Tuning a minibinder against a Theileria Sm-like protein

The target is a putative U6 snRNA-associated Sm-like protein from Theileria annulata, or possibly one domain of it: MENSSPSAYISSITRKPVLVKLNNGSDFTGTLASLDERMNLAMENTCEYLDGVLVKSYGDAFIRGNNGIFKLYINF

The starting design is an 82-residue minibinder: EPFTFEYDFDPNEDSISIDEIKEMIKKFAKDNGVDAEPVLKLLEKVLEKEGGEGKKKKVSPSDALKLLMEAIALFIEEQAQQ

Modelled complex:
Amino acid sequence: MENSSPSAYISSITRKPVLVKLNNGSDFTGTLASLDERMNLAMENTCEYLDGVLVKSYGDAFIRGNNGIFKLYINF
Amino acid sequence: EPFTFEYDFDPNEDSISIDEIKEMIKKFAKDNGVDAEPVLKLLEKVLEKEGGEGKKKKVSPSDALKLLMEAIALFIEEQAQQ
């Protein structure tokens, strides 16, 4: 049984489950893959919810920081 | 047991002081029932890597989030090794 991770090294940003809340009422769940200085988020396994209802599933998603992100929840 | 960190963006602020980042760590520790001091020490280590003279520097919200995530991730890693 192979139990090793193929990745030997990752950046200081760890891949963590996140919930991203936007001012327009959308929530995005997914895995945070990267973050840049403009608060643009690269996410994986991303789902969009409106009022708690799943409205769209994405694979990889890019959320621009200027889309009104107001809160992040990060599970370590 | 998972640890949860909440990060609130203030649309009226475009910079965050190191002291404010320390307060966010204290809130994280309180919310998760852990001692803040080890996390604060790890933040200091992260700040040395960035080459900053902590208290006087203000950083962008994205940089503040990166510093917080790194310090918290290091803390969680240390807890898992005990």

Every structure and binding outcome here is computed, and nothing has been measured.

The site has two parts. The binder's first strand pairs with the target's last, with binder F3, F5, Y7 and F9 making backbone hydrogen bonds to target F76, I74, L72 and F70, respectively. Alongside, the binder's third helix covers a greasy patch formed by target I13, L35, M39, I74 and F76. Each variant is built from, and compared with, the best design so far, called the working design.

Variant F5W with D8F is predicted to be strongly affinity-lowering. In the binder's strand, F5 rests against target F76 and D8 forms a salt bridge with target K71. With both replaced, the binder has no reliable placement. The lost charge pair or the bulk of tryptophan could be responsible.

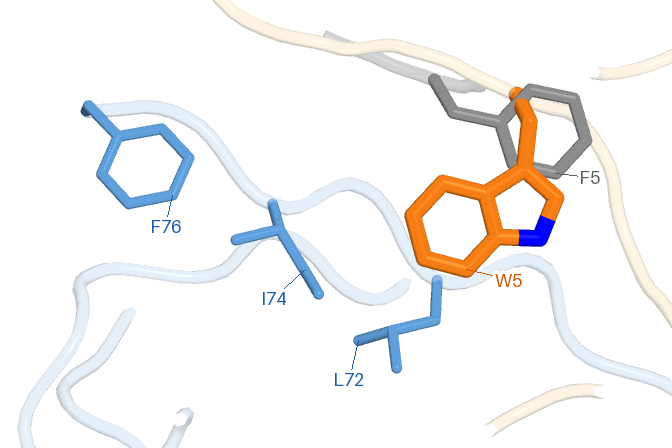
Binder F5W beside target L72, I74 and F76, with the old side chain gray, the new one orange and target residues blue. These views use one predicted model apiece and draw its polar contacts as dashes; the description keeps to bonds found in a majority of the models.

If F3L and S62D are engineered into this binder, the target is expected to find it a far looser partner. Binder F3 pairs with target F76 through its backbone, while S62, in the third helix, hydrogen bonds to the backbone of target E37. No convincing complex forms afterward. An aspartate beside acidic E37 may be repelled, though that change is not tested alone.

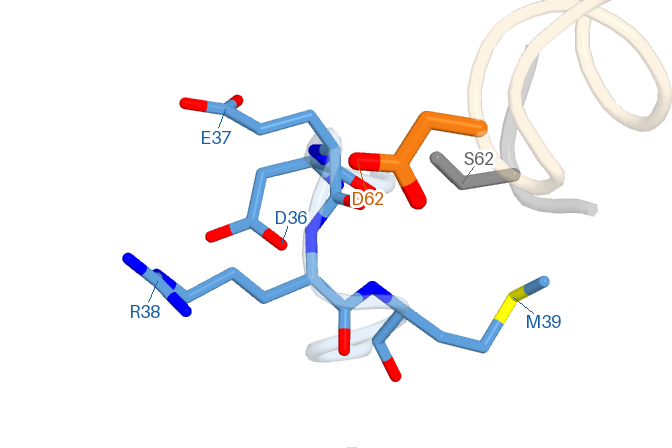
Binder S62D, overlaid on the earlier pose, with target D36, E37, R38 and M39.

Predicted effect on affinity of F5L, Y7Q and D8K: detrimental. The strand stays paired, binder L5 touches target I74 and F76, and binder E6 gains a hydrogen bond to target Y73. However, Q7 loses the ring's contact with target M39, and K8 merely leans on target F70 and K71 where there was a salt bridge. Those losses plausibly outweigh the gains.

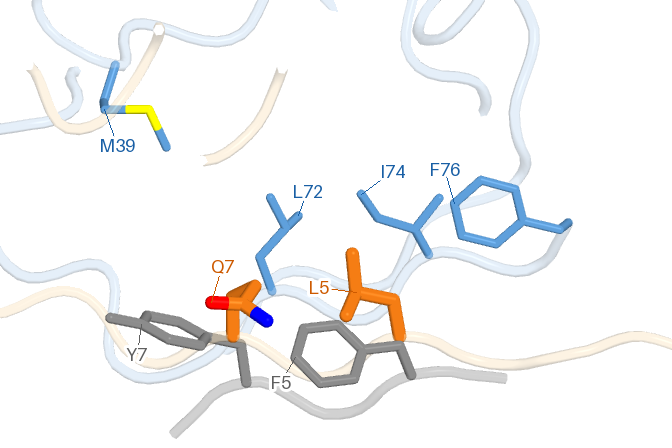
Binder F5L and Y7Q with target M39, L72, I74 and F76.

Basically, P61R, L65I and E70P together push predicted binding sharply downward. All lie in the binder's third helix, where P61 touches target M39, L65 covers target L35 and M39, and E70 only grazes target S12. The variant cannot be placed with confidence. Proline may disrupt the helix, and arginine seems a poor match for the greasy patch.

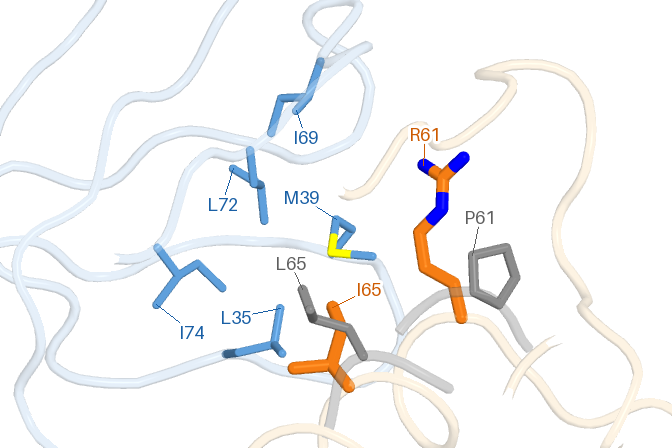
Binder L65I and P61R, overlaid on the earlier pose, near target L35, M39 and L72.

If this binder is edited by E6F, F9Y and I72K, it is predicted to bind much less strongly. Beforehand, binder E6 lies against target Y73, F9 nestles among target M39 and I69 through L72, and binder I72 meets target F76. Afterward the binding mode is uncertain, perhaps because a hydroxyl and a charge land on largely nonpolar surfaces.

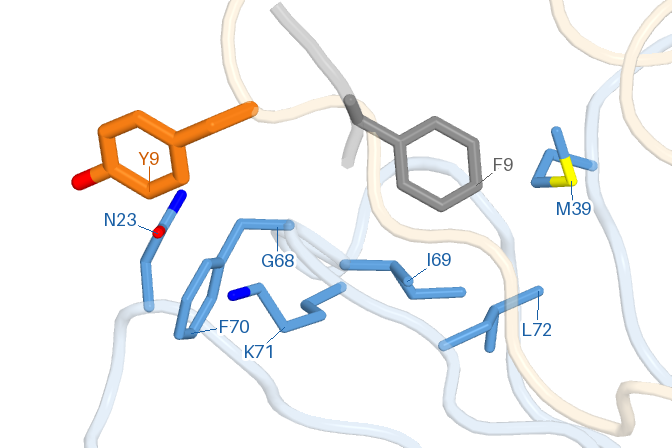
Binder F9Y, overlaid on the earlier pose, near target M39, I69, F70 and L72.

Variant F3T with L65H and I72R comes out as strongly affinity-lowering in the prediction. Binder F3 contributes a backbone bond, while L65 covers target L35 and M39 and I72 covers target F76. No dependable complex emerges. Making both helix residues polar is a likely cause, although F3T may contribute.

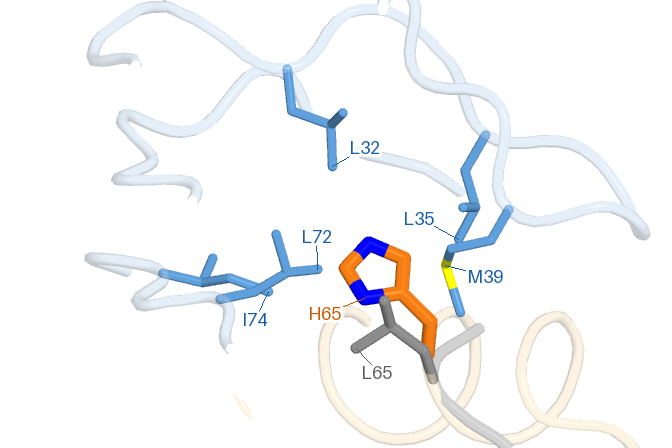
Binder L65H, overlaid on the earlier pose, near target L35, M39, L72 and I74.

If Y7F and F9H are built in, the target is predicted to find the binder a tighter partner. Binder F7 keeps its contact with target M39 and its backbone bond to L72, so the hydroxyl appears dispensable. H9 holds on to target M39 and F70, gives up packing against I69, K71 and L72, and adds a hydrogen bond to the backbone of target G65, which a phenylalanine ring cannot make. Binder P11 also settles against target G68 and I69. Either change could drive the gain, and both enter the working design.

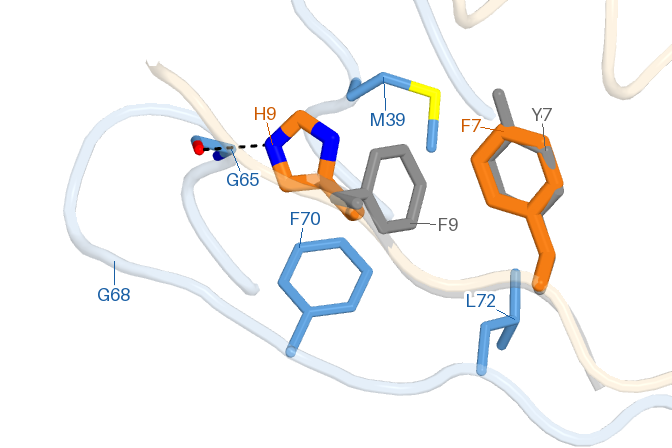
Binder F9H and Y7F, with the old binder overlaid on the new pose, near target M39, G65, F70 and L72.

Expected effect on affinity of E6M and L65V: severely detrimental. In the working design, binder E6 forms a salt bridge with target K71 and touches Y73, while L65 covers target L35 and M39. The variant finds no clear position. Methionine cannot keep the charge pair, and valine may be too short to fill leucine's place.

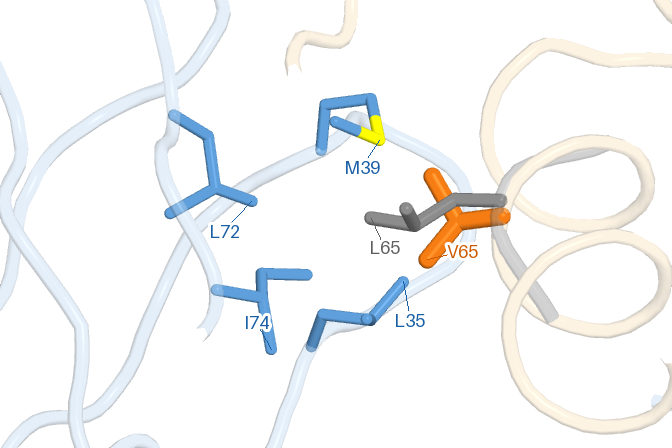
Binder L65V, overlaid on the earlier pose, with target L35, M39, L72 and I74.

In short, K49P, E50D and L65I send modelled binding steeply downward. The contacts do not explain this. Binder I65 still touches target L35 and M39 and adds L72, and binder S62 gains contacts, though P11 leaves target I69. Positions 49 and 50, in the binder's second helix, have no lasting contact before or after, so proline may be harming the binder's own fold.

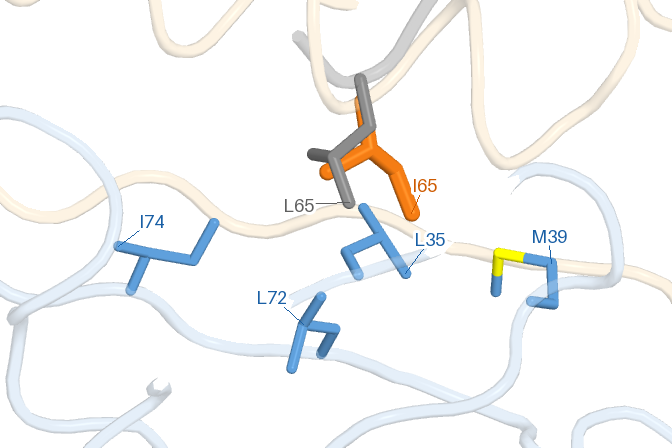
Binder L65I with target L35, M39, L72 and I74.

Edited by F5Y and E50D, the binder is expected to hold the target less strongly. Binder Y5 keeps the backbone bond to target I74 but no longer rests on F76, and binder P61 slips off target M39. Position 50 stays out of the interface. The added hydroxyl may suit this greasy corner poorly, or aspartate may weaken the second helix.

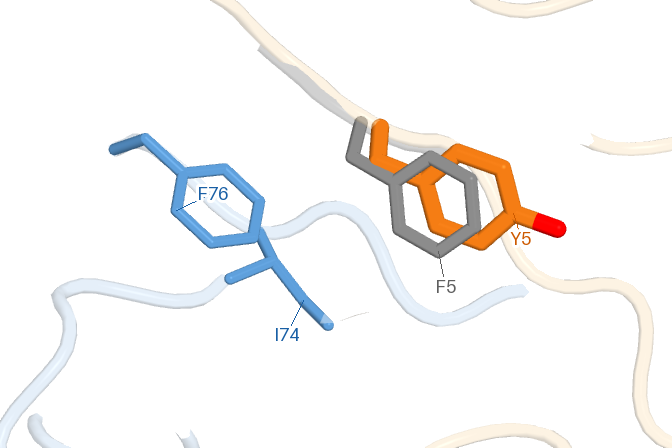
Binder F5Y with target I74 and F76.

Variant F5Y with E6W and A73I is computed to be heavily affinity-lowering. Before the changes, binder F5 lies on target F76, A73 just brushes it, and E6 pairs with target K71. No trustworthy arrangement remains afterward. Crowding from the larger side chains and loss of the salt bridge are both plausible causes.

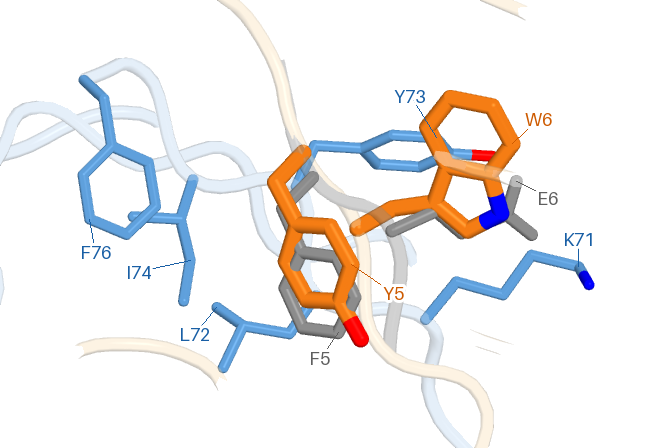
Binder F5Y and E6W, overlaid on the earlier pose, near target K71, Y73, I74 and F76.

With F7E, E50Q and E70N engineered in, the target is predicted to find a much looser partner. Of these binder residues, only F7 has steady contacts, packing against target M39 and pairing with L72. The variant has no well-defined docking. A charge in place of that ring is the likeliest cause, consistent with the earlier decline involving Y7Q.

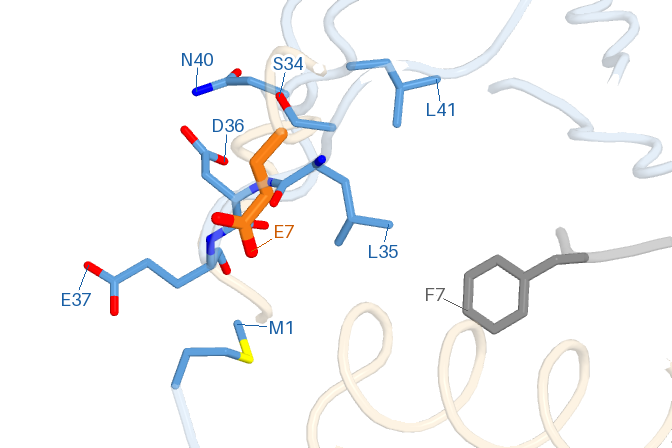
Binder F7E, overlaid on the earlier pose, with target L35, D36, E37 and N40.

Computed effect on affinity of F3N and H9F: detrimental. Binder N3 keeps the backbone bond to target F76 and also packs against it. F9 regains target I69 but loses the hydrogen bond to G65, while binder P11 and L65 lose touch with target I69 and M39, respectively. This supports a role for histidine without isolating it.

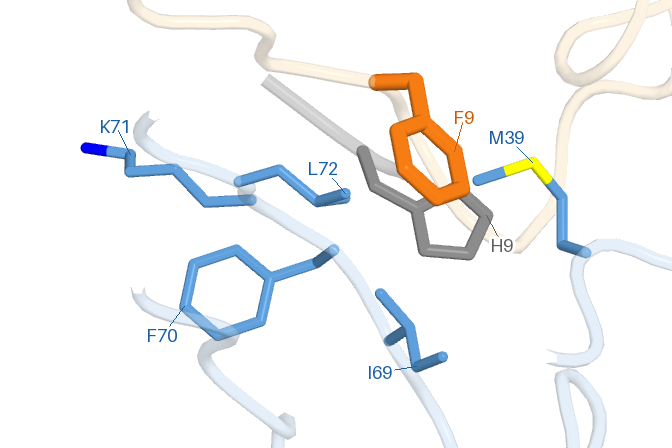
Binder H9F, with the old binder overlaid on the new pose, near target M39, I69 and F70.

Basically, D63T and A73S push predicted binding nowhere. In the binder's third helix, position 63 makes no sustained contact either way. Serine at 73 skims target S12, K16 and F76, where alanine skimmed only F76. Such light contacts probably add little, and neither change is kept.

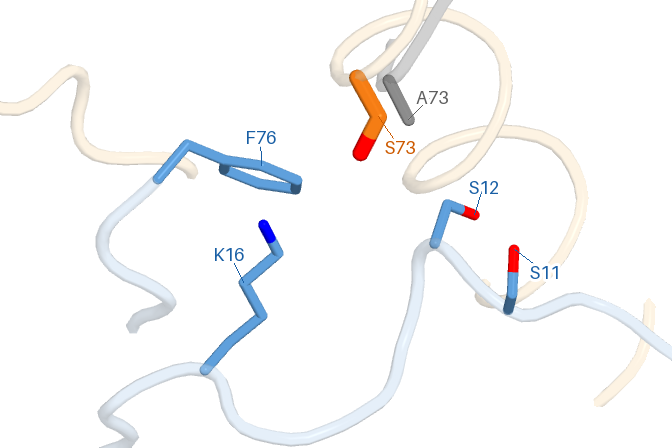
Binder A73S with target S11, S12, K16 and F76.

If this binder is edited by F5L and A73E, it is predicted to bind more strongly. Binder E73 reaches what alanine could not, forming a salt bridge with target K16 and lying against F76. L5 keeps its backbone bond to target I74 but gives up F76, so that side-chain contact seems optional. Binder L65 also gains target I74. The salt bridge is an appealing explanation, but the changes come as a pair, and both join the working design.

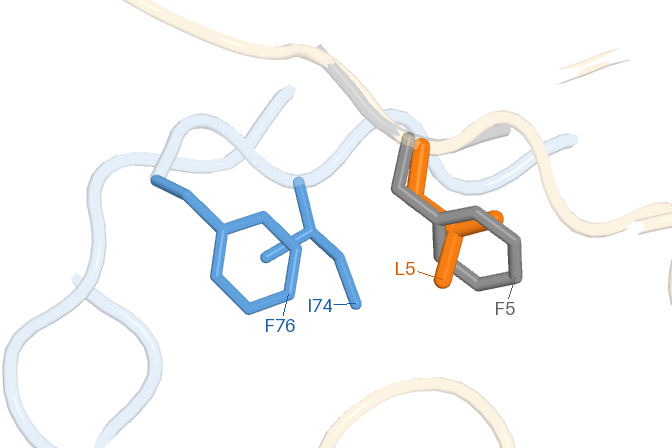
Binder F5L with target I74 and F76.

Variant D8E with H9V is modelled as roughly affinity-preserving. Binder E8 trades the salt bridge with target K71 for packing against I69. V9 retains target M39 and F70 but loses G65, and binder L65 and K66 let go of target M39 and L35, respectively. Neither the salt bridge nor the G65 bond appears essential. The working design stays as it is.

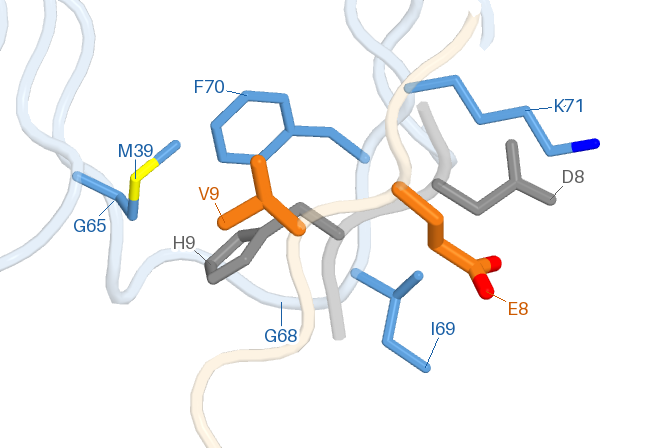
Binder H9V and D8E near target M39, G65, I69, F70 and K71.

If E1S, F3Y and D8E are engineered in, the target is expected to find a tighter partner. At the binder's tip, S1 now touches target F76, where E1 had no stable contact, and Y3 preserves the backbone bond to that residue. The longer E8 lies along target I69 and K71 in place of the salt bridge, while binder K66 leaves target L35. Extra packing at both ends of the strand may help, though no single change can be credited. All three are kept.

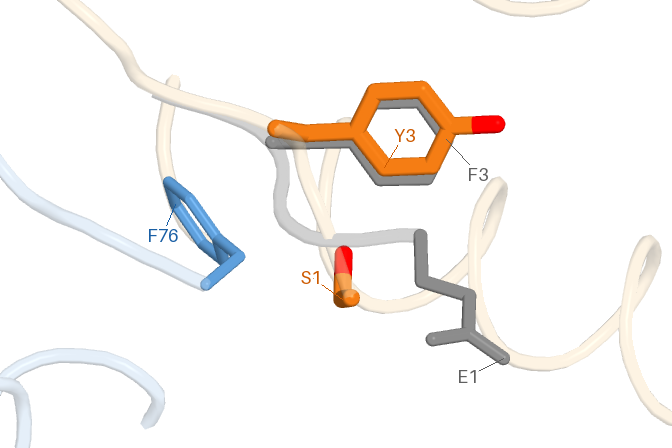
Binder F3Y and E1S with target F76.

The best design overall carries E1S, F3Y, F5L, Y7F, D8E, F9H and A73E. It has a confidently modelled interface and is predicted to bind far better than the start: SPYTLEFEHDPNEDSISIDEIKEMIKKFAKDNGVDAEPVLKLLEKVLEKEGGEGKKKKVSPSDALKLLMEAIELFIEEQAQQ

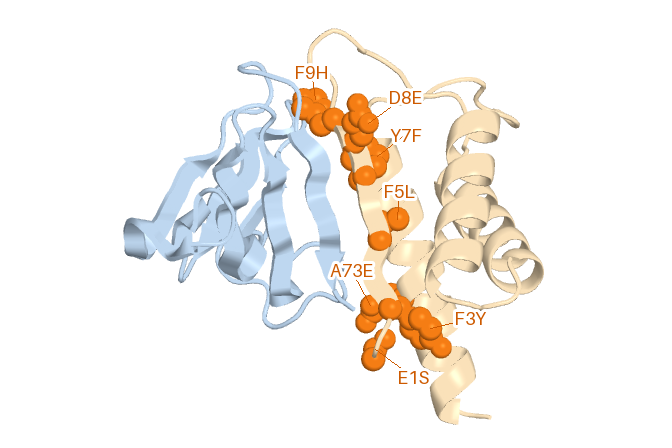
The final complex, with the target pale blue, the binder pale orange and side chains that differ from the start as orange spheres.

For this target, the predictions favor a binder strand whose positions 3, 5, 7 and 9 pair with the backbone of target F76, I74, L72 and F70. The preferred combination has tyrosine at 3, leucine at 5, phenylalanine at 7 against target M39, and histidine at 9 reaching target G65, although valine seems tolerated there. Glutamate suits binder positions 6 and 8, beside target K71.

On the binder's helix, they favor serine at 62 by target E37, leucine at 65 over target L35 and M39, nonpolar residues at 69, 72 and 76 around target F76, and glutamate at 73 facing target K16. They disfavor variants that replace binder E6 or L65, make position 7 polar, put an acid at 62 or a positive charge at 72, or add prolines to the helices. Each of those changes was tried alongside others, so these cautions remain inferences.